# Nanobody design against a YciI family protein

The target is a YciI family protein from Maritalea.

Target sequence: MKNFFVDLEYVVPLKEAEKHFDAHMEFVETGYEKGYFVTTGPKVPRTGGVIFAKAEDRAEFEAFCATDPFVIEGVAKITITEFIARRVIDDAGGTFARPK

Starting nanobody, numbered sequentially along the chain: DVQLVESGGGLVQAGGSLRLSCAASGFTYRPTFQYWGRQAPGKGREWVSGIQVDTGATAYASSVKGRFTISRDNAKNTLYLQMNNLKPEDTALYYCVKVDFDSDDPTGQSVSLTYWGQGTQVTVSS

Backbone model:
């Protein structure tokens, strides 16, 4: 099990990206249903969004992220970073994949 | 750089068939997802069908399911859309889209890359 941080950056004005918001939210719901997403939300200021996720394999997770309507429609660029959750607060139980 | 060229469009009578091709050329990062979209005159873009490159898994918009079939020839790096039982409402510019990930980015991150073809016109007459 690997941990990922996804940096989603709008490459068009927010008003153009918002045209795809409903389709994007369906993708987000699917990510939670499949067990990939830990937390998601808009950046402050709203220049894009962030996703914290976990999956067994990097290529598997990339294939899922490629279905994001924001990526498909070219209104956002995503950058995926794998990380190791060496330390987690006591109340975060199971939130991130822990090294064994 | 990747170039996408669609072909196979044309004029066809309702009930007819067409097969679209989308040839990709140039350097390909790790291919992940390809799909067909369409845009009718005066309308927004509509997602039609997609295929995951690694698994071959396919998906279709409800308006085309059972009539259209997406496929890919990996050896030719070509995406296909077989369109059967065409209807006048299928009239549109059909374009292919390719999503790759560049895992060789100098920062060691995976960065999404989205490529668009210019499209091929499909016109279905009554």
């Amino acid at each position: 099990m690997k941990n990922f941080f996804v940096d989603l950056e709008y490459v068009v004005p927010l008003k153009e990206a918002e045209k795809h918001f409903d389709a994007h939210m369906e993708f987000v719901e699917t990510g939670y249903e499949k067990g990939y997403f830990v937390t998601t939300g808009p950046k402050v200021p709203r220049t894009g969004g962030v996703i914290f996720a976990k999956a067994e394999d990097r290529a598997e997770f990339e294939a899922f992220c490629a279905t994001d309507p924001f990526v498909i429609e070219g209104v956002a660029k995503i950058t995926i970073t794998e990380f190791i959750a060496r330390r987690v607060i006591d109340d975060a139980g199971g939130t991130f994949a822990r090294p064994k | 750089d990747v170039q996408l060229v669609e072909s196979g469009g044309g004029l066809v009578q309702a009930g007819g068939s067409l097969r679209l091709s989308c040839a990709a050329s140039g350097f390909t990062y790790r291919p992940t997802f390809q799909y067909w979209g369409r845009q009718a005159p005066g309308k927004g873009r509509e997602w039609v069908s997609g295929i995951q490159v690694d698994t071959g898994a396919t998906a279709y918009a409800s308006s085309v399911k059972g009539r259209f079939t997406i496929s890919r020839d990996n050896a030719k790096n070509t995406l296909y859309l077989q369109m059967n039982n065409l209807k006048p409402e299928d009239t549109a510019l059909y374009y292919c889209v390719k999503v790759d990930f560049d895992s060789d980015d100098p920062t060691g991150q995976s960065v999404s890359l989205t490529y668009w073809g210019q499209g091929t016109q499909v016109t279905v007459s009554s």

All structures and binding effects described here are computed, and none is measured.

## Step 1: F33S/Y35K

Problem: What happens when the nanobody's CDR1 receives F33S/Y35K?

Solution: The variant ranks far lower, and the starting design remains the template, the design on which each step builds. Both original rings rest against target I72, and F33 also meets target T67. No reliable pose emerges, perhaps because small serine and charged lysine cover this largely nonpolar patch poorly.

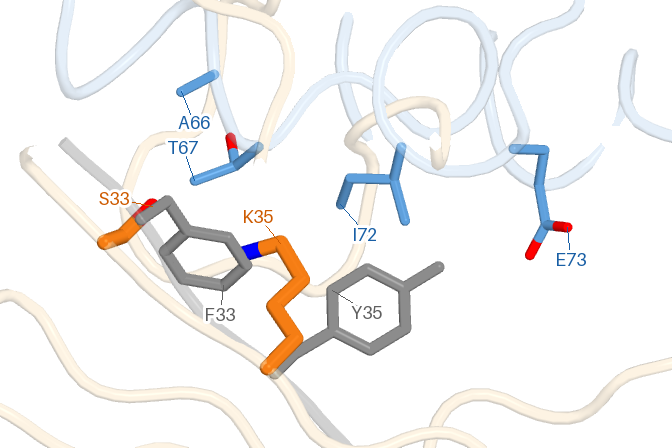
F33S/Y35K laid onto the earlier pose near target T67 and I72, with old side chains gray, new ones orange and target residues blue. Here and below, any dashes link polar atoms that lie close in one sampled model; the description keeps to bonds found in a majority of the models.

## Step 2: F101S/S112A

Problem: How does CDR3 respond to F101S/S112A?

Solution: The design is predicted to bind much more weakly, and its placement becomes uncertain. In the template, F101 lies between the target's helix (E62, A66) and strand (I78, I80). S112 hydrogen-bonds to target I78 through both its backbone and its hydroxyl. Losing the ring, the hydroxyl or both could be responsible.

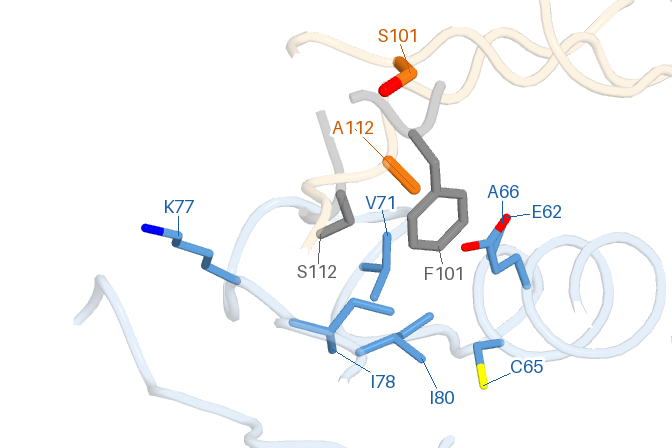
F101S/S112A beside target E62, A66, I78 and I80.

## Step 3: R30Y/S112Y

Problem: What follows from R30Y/S112Y, a tyrosine each for CDR1 and CDR3?

Solution: The pair ranks far below the template and yields no dependable pose. Tyrosine cannot reproduce the salt bridge from R30 to target E62. At 112, its hydroxyl probably reaches too far to bond with the target's I78 backbone as serine's does.

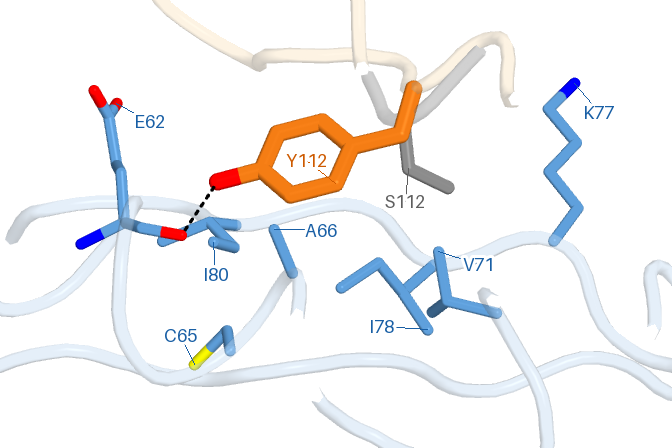
S112Y near target A66, V71 and I78.

## Step 4: S112I/T114V

Problem: How do the branched, nonpolar side chains of S112I/T114V fare in CDR3?

Solution: They are predicted to destabilize the complex greatly. T114 normally touches target I72 and hydrogen-bonds to the backbone of target V71. Valine keeps threonine's shape without its hydroxyl, and isoleucine removes the hydroxyl at 112. Those losses may explain why no clear pose forms.

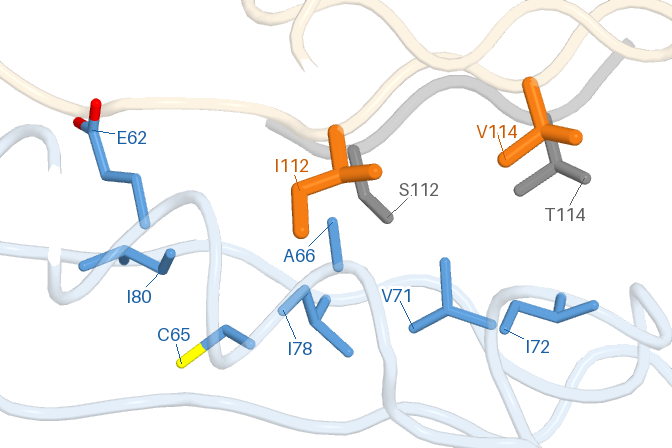
S112I/T114V with target V71, I72 and I78.

## Step 5: F101N/S112Q

Problem: What is the effect of two CDR3 amides, F101N/S112Q?

Solution: The variant is far inferior by the score, with its position unresolved. Asparagine offers little nonpolar surface to target I78 and I80, where F101 sits. Glutamine can hydrogen-bond, but may be too long for serine's place against the target strand.

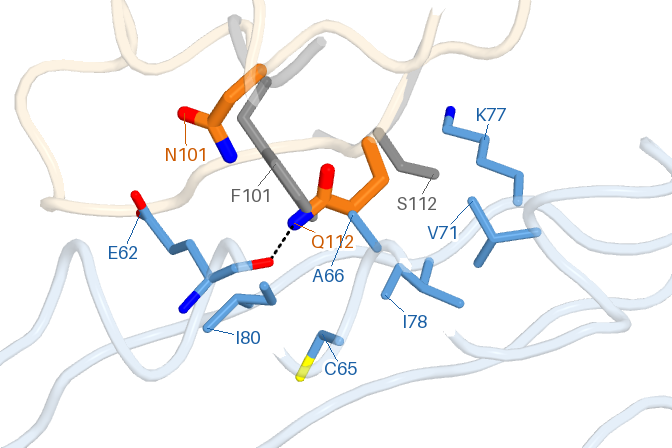
F101N/S112Q among target E62, A66, I78 and I80.

## Step 6: T32D/S112Y

Problem: Where does T32D/S112Y, spanning CDR1 and CDR3, rank?

Solution: Far lower, again without a trustworthy pose. T32 leans on target A63 and A66, whose methyl groups offer a charge no partner. However, S112Y also appears in step 3, so the aspartate need not be the cause.

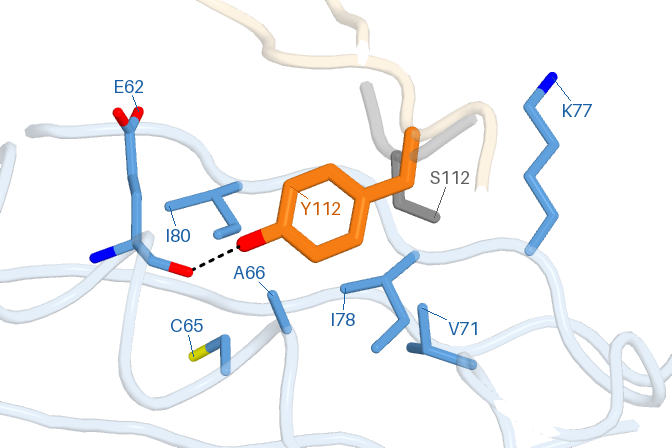
S112Y alongside target A66, V71 and I78.

## Step 7: Y35P/T114M

Problem: What does Y35P/T114M do in CDR1 and CDR3?

Solution: Predicted binding becomes much weaker, and the model cannot settle on a pose. Both original residues contact target I72. Proline removes a ring and may distort the nanobody's backbone, while methionine cannot supply threonine's hydrogen bond to target V71.

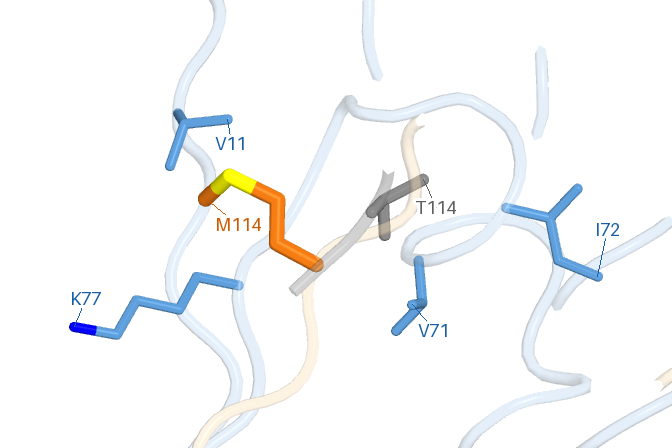
T114M near target V71 and I72.

## Step 8: Q109N/S110Y

Problem: How does the design fare with the CDR3 neighbors Q109N/S110Y?

Solution: It ranks much lower and has no convincing placement. Q109 lies against target T79 and hydrogen-bonds to target T81. S110 bonds to target R58 and E62 while its backbone pairs with target I80. A shorter amide might fall short, and a ring might crowd this polar junction.

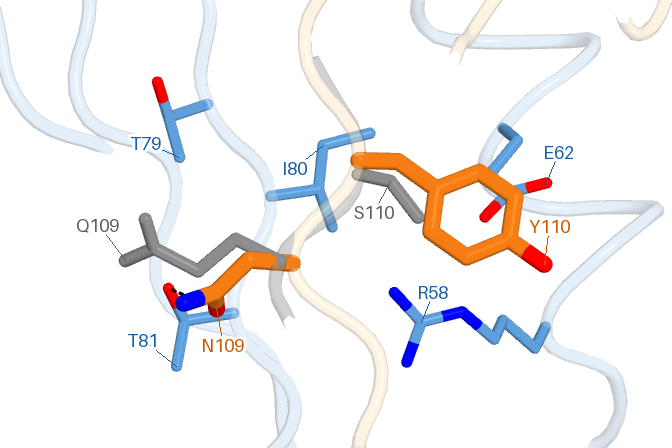
Q109N/S110Y beside target R58, E62, T79, I80 and T81.

## Step 9: T32K/Q109Y

Problem: What comes of T32K/Q109Y, in CDR1 and CDR3?

Solution: The variant ranks lower, though by less than the earlier ones. Lysine brings length and charge to the position facing target A63 and A66, and tyrosine removes the amide that bonds to target T81. With the pose uncertain, either could be the cause.

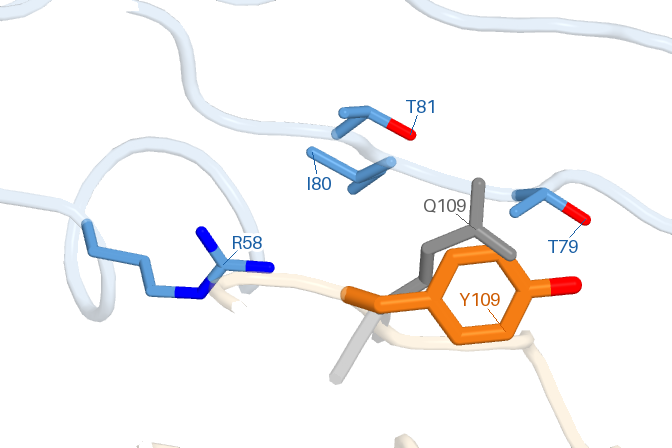
Q109Y near target T79 and T81.

## Step 10: S110M/S112F

Problem: What if two CDR3 serines turn hydrophobic, as in S110M/S112F?

Solution: A large destabilization is predicted, with no credible pose. Neither new side chain can make serine's hydrogen bonds to target R58, E62 or I78. Their bulk may also hinder the backbone pairing between CDR3 and the target strand.

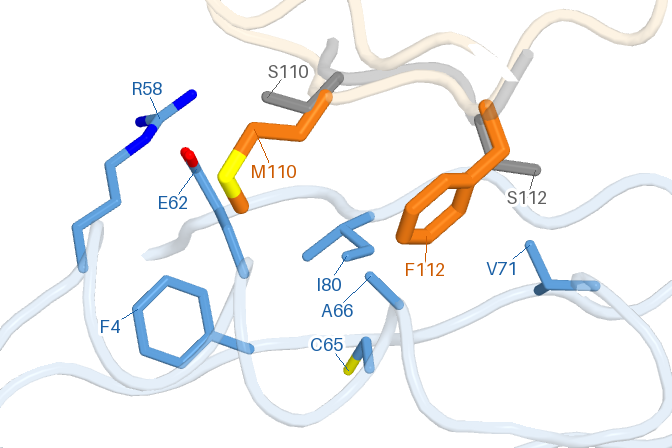
S110M/S112F among target R58, E62, A66 and I80.

## Step 11: S103Y/V111T

Problem: How does S103Y/V111T in CDR3 compare with the template?

Solution: It ranks higher and becomes the new template. S103 only grazes target E62, whereas Y103 rests against target R58, and aromatic rings often sit well on arginine. T111 keeps valine's contact with target K77. Nanobody Q52 also gains contact with target A63, including a hydrogen bond to its backbone. The added contacts plausibly help, but neither replacement is tested alone.

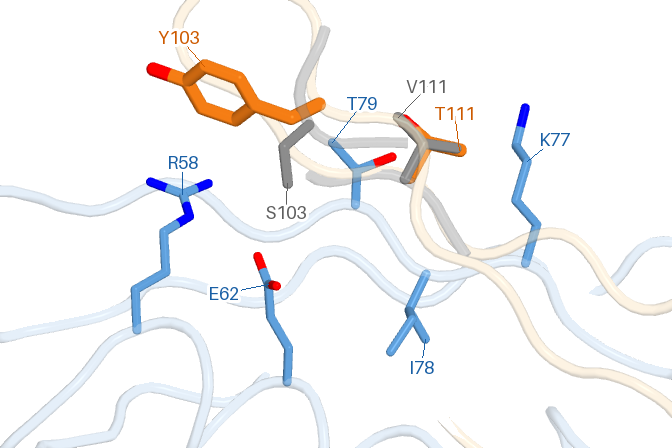
S103Y/V111T with target R58, E62 and K77.

## Step 12: V97W/S112Y

Problem: What does V97W/S112Y, also in CDR3, do to this template?

Solution: The result is far inferior by the score and lacks a reliable pose. V97 merely brushes target I72, and tryptophan may not fit there. Yet S112Y again removes the serine bonded to target I78, so little can be concluded about position 97.

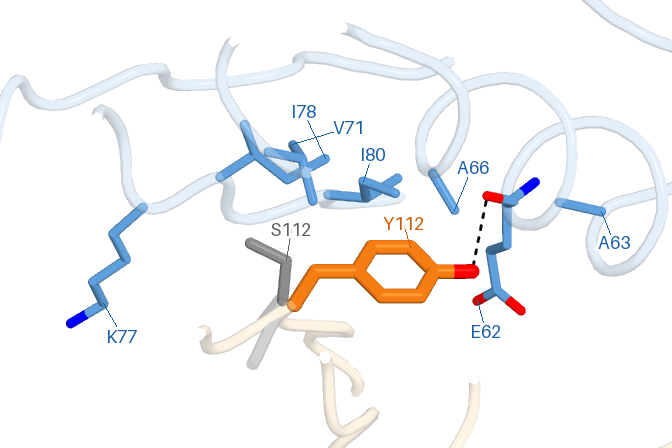
S112Y beside target A66, V71 and I78.

## Step 13: F33W/S110E

Problem: How does F33W/S110E, in CDR1 and CDR3, affect the complex?

Solution: It is predicted to destabilize it severely, leaving the placement in doubt. F33 now contacts target A66, T67 and I72, where tryptophan may be too large. Glutamate at 110 could attract target R58, but could equally repel target E62, while serine bonds to both.

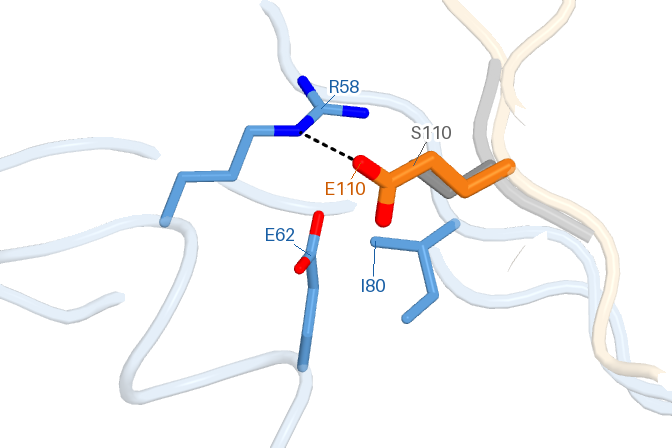
S110E near target R58, E62 and I80.

## Step 14: F33Y/T55D

Problem: What results from F33Y/T55D, in CDR1 and CDR2?

Solution: The design is predicted to bind more tightly, and both replacements join the template. Y33 keeps the ring against target T67 and I72, though the contact with target A66 lapses. Position 55 has no lasting target contact before or after. The contacts do not explain this gain.

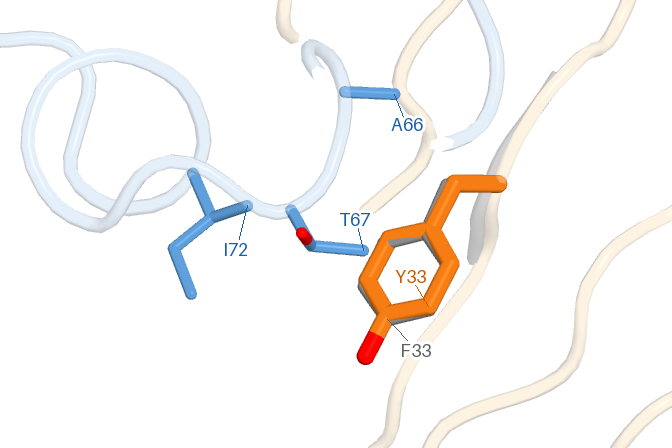
F33Y with target A66, T67 and I72.

## Step 15: F101I/S110A

Problem: How do the smaller CDR3 side chains of F101I/S110A perform?

Solution: The variant ranks far lower. I101 still touches target E62 but loses target A66, I78 and I80. A110 touches E62 and keeps the backbone pairing with I80, yet loses the hydrogen bonds to target R58 and E62. Nanobody T32, Q52 and T114 also shed contacts, suggesting a wider loosening.

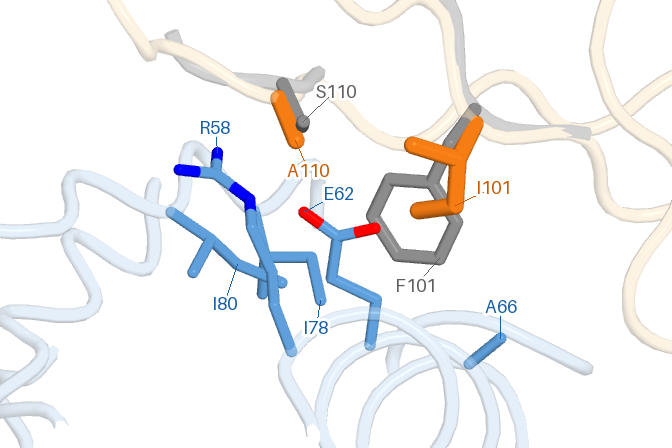
F101I/S110A beside target R58, E62, A66, I78 and I80.

## Step 16: Q52N/V99I

Problem: What happens with Q52N/V99I, one carbon fewer in CDR2 and one more in CDR3?

Solution: Binding is predicted to be much weaker. N52 hardly reaches target A63 and loses the hydrogen bond. I99 keeps valine's contacts with target A66, V71 and I72, but nanobody Y33 and T114 lose I72, and F101 loses A66. The extra carbon may push these neighbors away, although the shorter amide could also contribute.

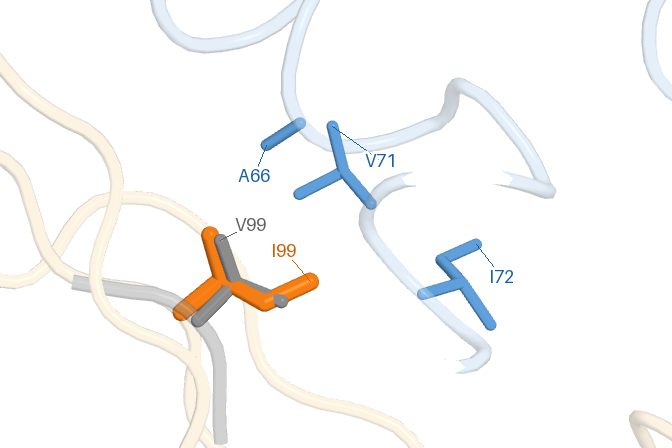
V99I near target A66, V71 and I72.

## Step 17: V99I/S112E

Problem: How does V99I/S112E in CDR3 rank?

Solution: It falls far below the template, with no dependable pose. Isoleucine may again crowd target A66, V71 and I72. Glutamate is longer than serine and, when charged, cannot donate a hydrogen bond to the target's I78 backbone.

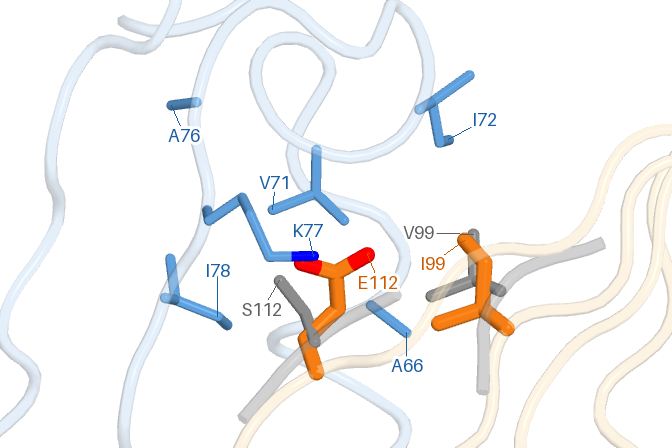
V99I/S112E with target A66, V71, I72 and I78.

## The final design

The best design comes from step 14 and carries F33Y/T55D/S103Y/V111T. It ranks far higher than the start, and its predicted interface is moderately confident.

Final sequence: DVQLVESGGGLVQAGGSLRLSCAASGFTYRPTYQYWGRQAPGKGREWVSGIQVDDGATAYASSVKGRFTISRDNAKNTLYLQMNNLKPEDTALYYCVKVDFDYDDPTGQSTSLTYWGQGTQVTVSS

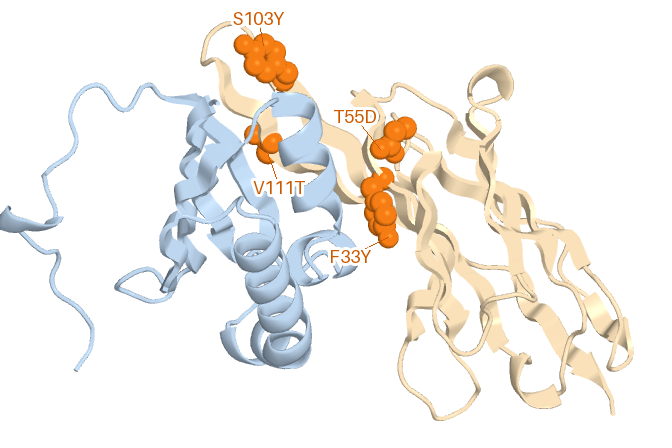
The whole final complex, with the target pale blue, the nanobody pale orange and side chains that differ from the start as orange spheres.

## What this target wants

The predictions favor a CDR3 that pairs with the target strand at I78 and I80, using small serines at 110 and 112. Q109 and T114 add hydrogen bonds to target T81 and V71. Every variant lacking either serine ranks far lower, although each carries a second replacement.

On the target's helical surface, the favored arrangement has nanobody F101 reaching from A66 to the strand, compact T32 and V99 against A66, and rings at 33 and 35 against I72. Around this core, nanobody Y103 rests on target R58, Q52 reaches target A63, and R30 and R45 form salt bridges with target E62 and E73.

The predictions argue against adding bulk or charge at the two serines, shrinking F101, stripping the CDR1 rings, or combining a shorter Q52 with a larger V99. Both gains come from steps that largely preserve the core and include a replacement at a position with little or no prior contact.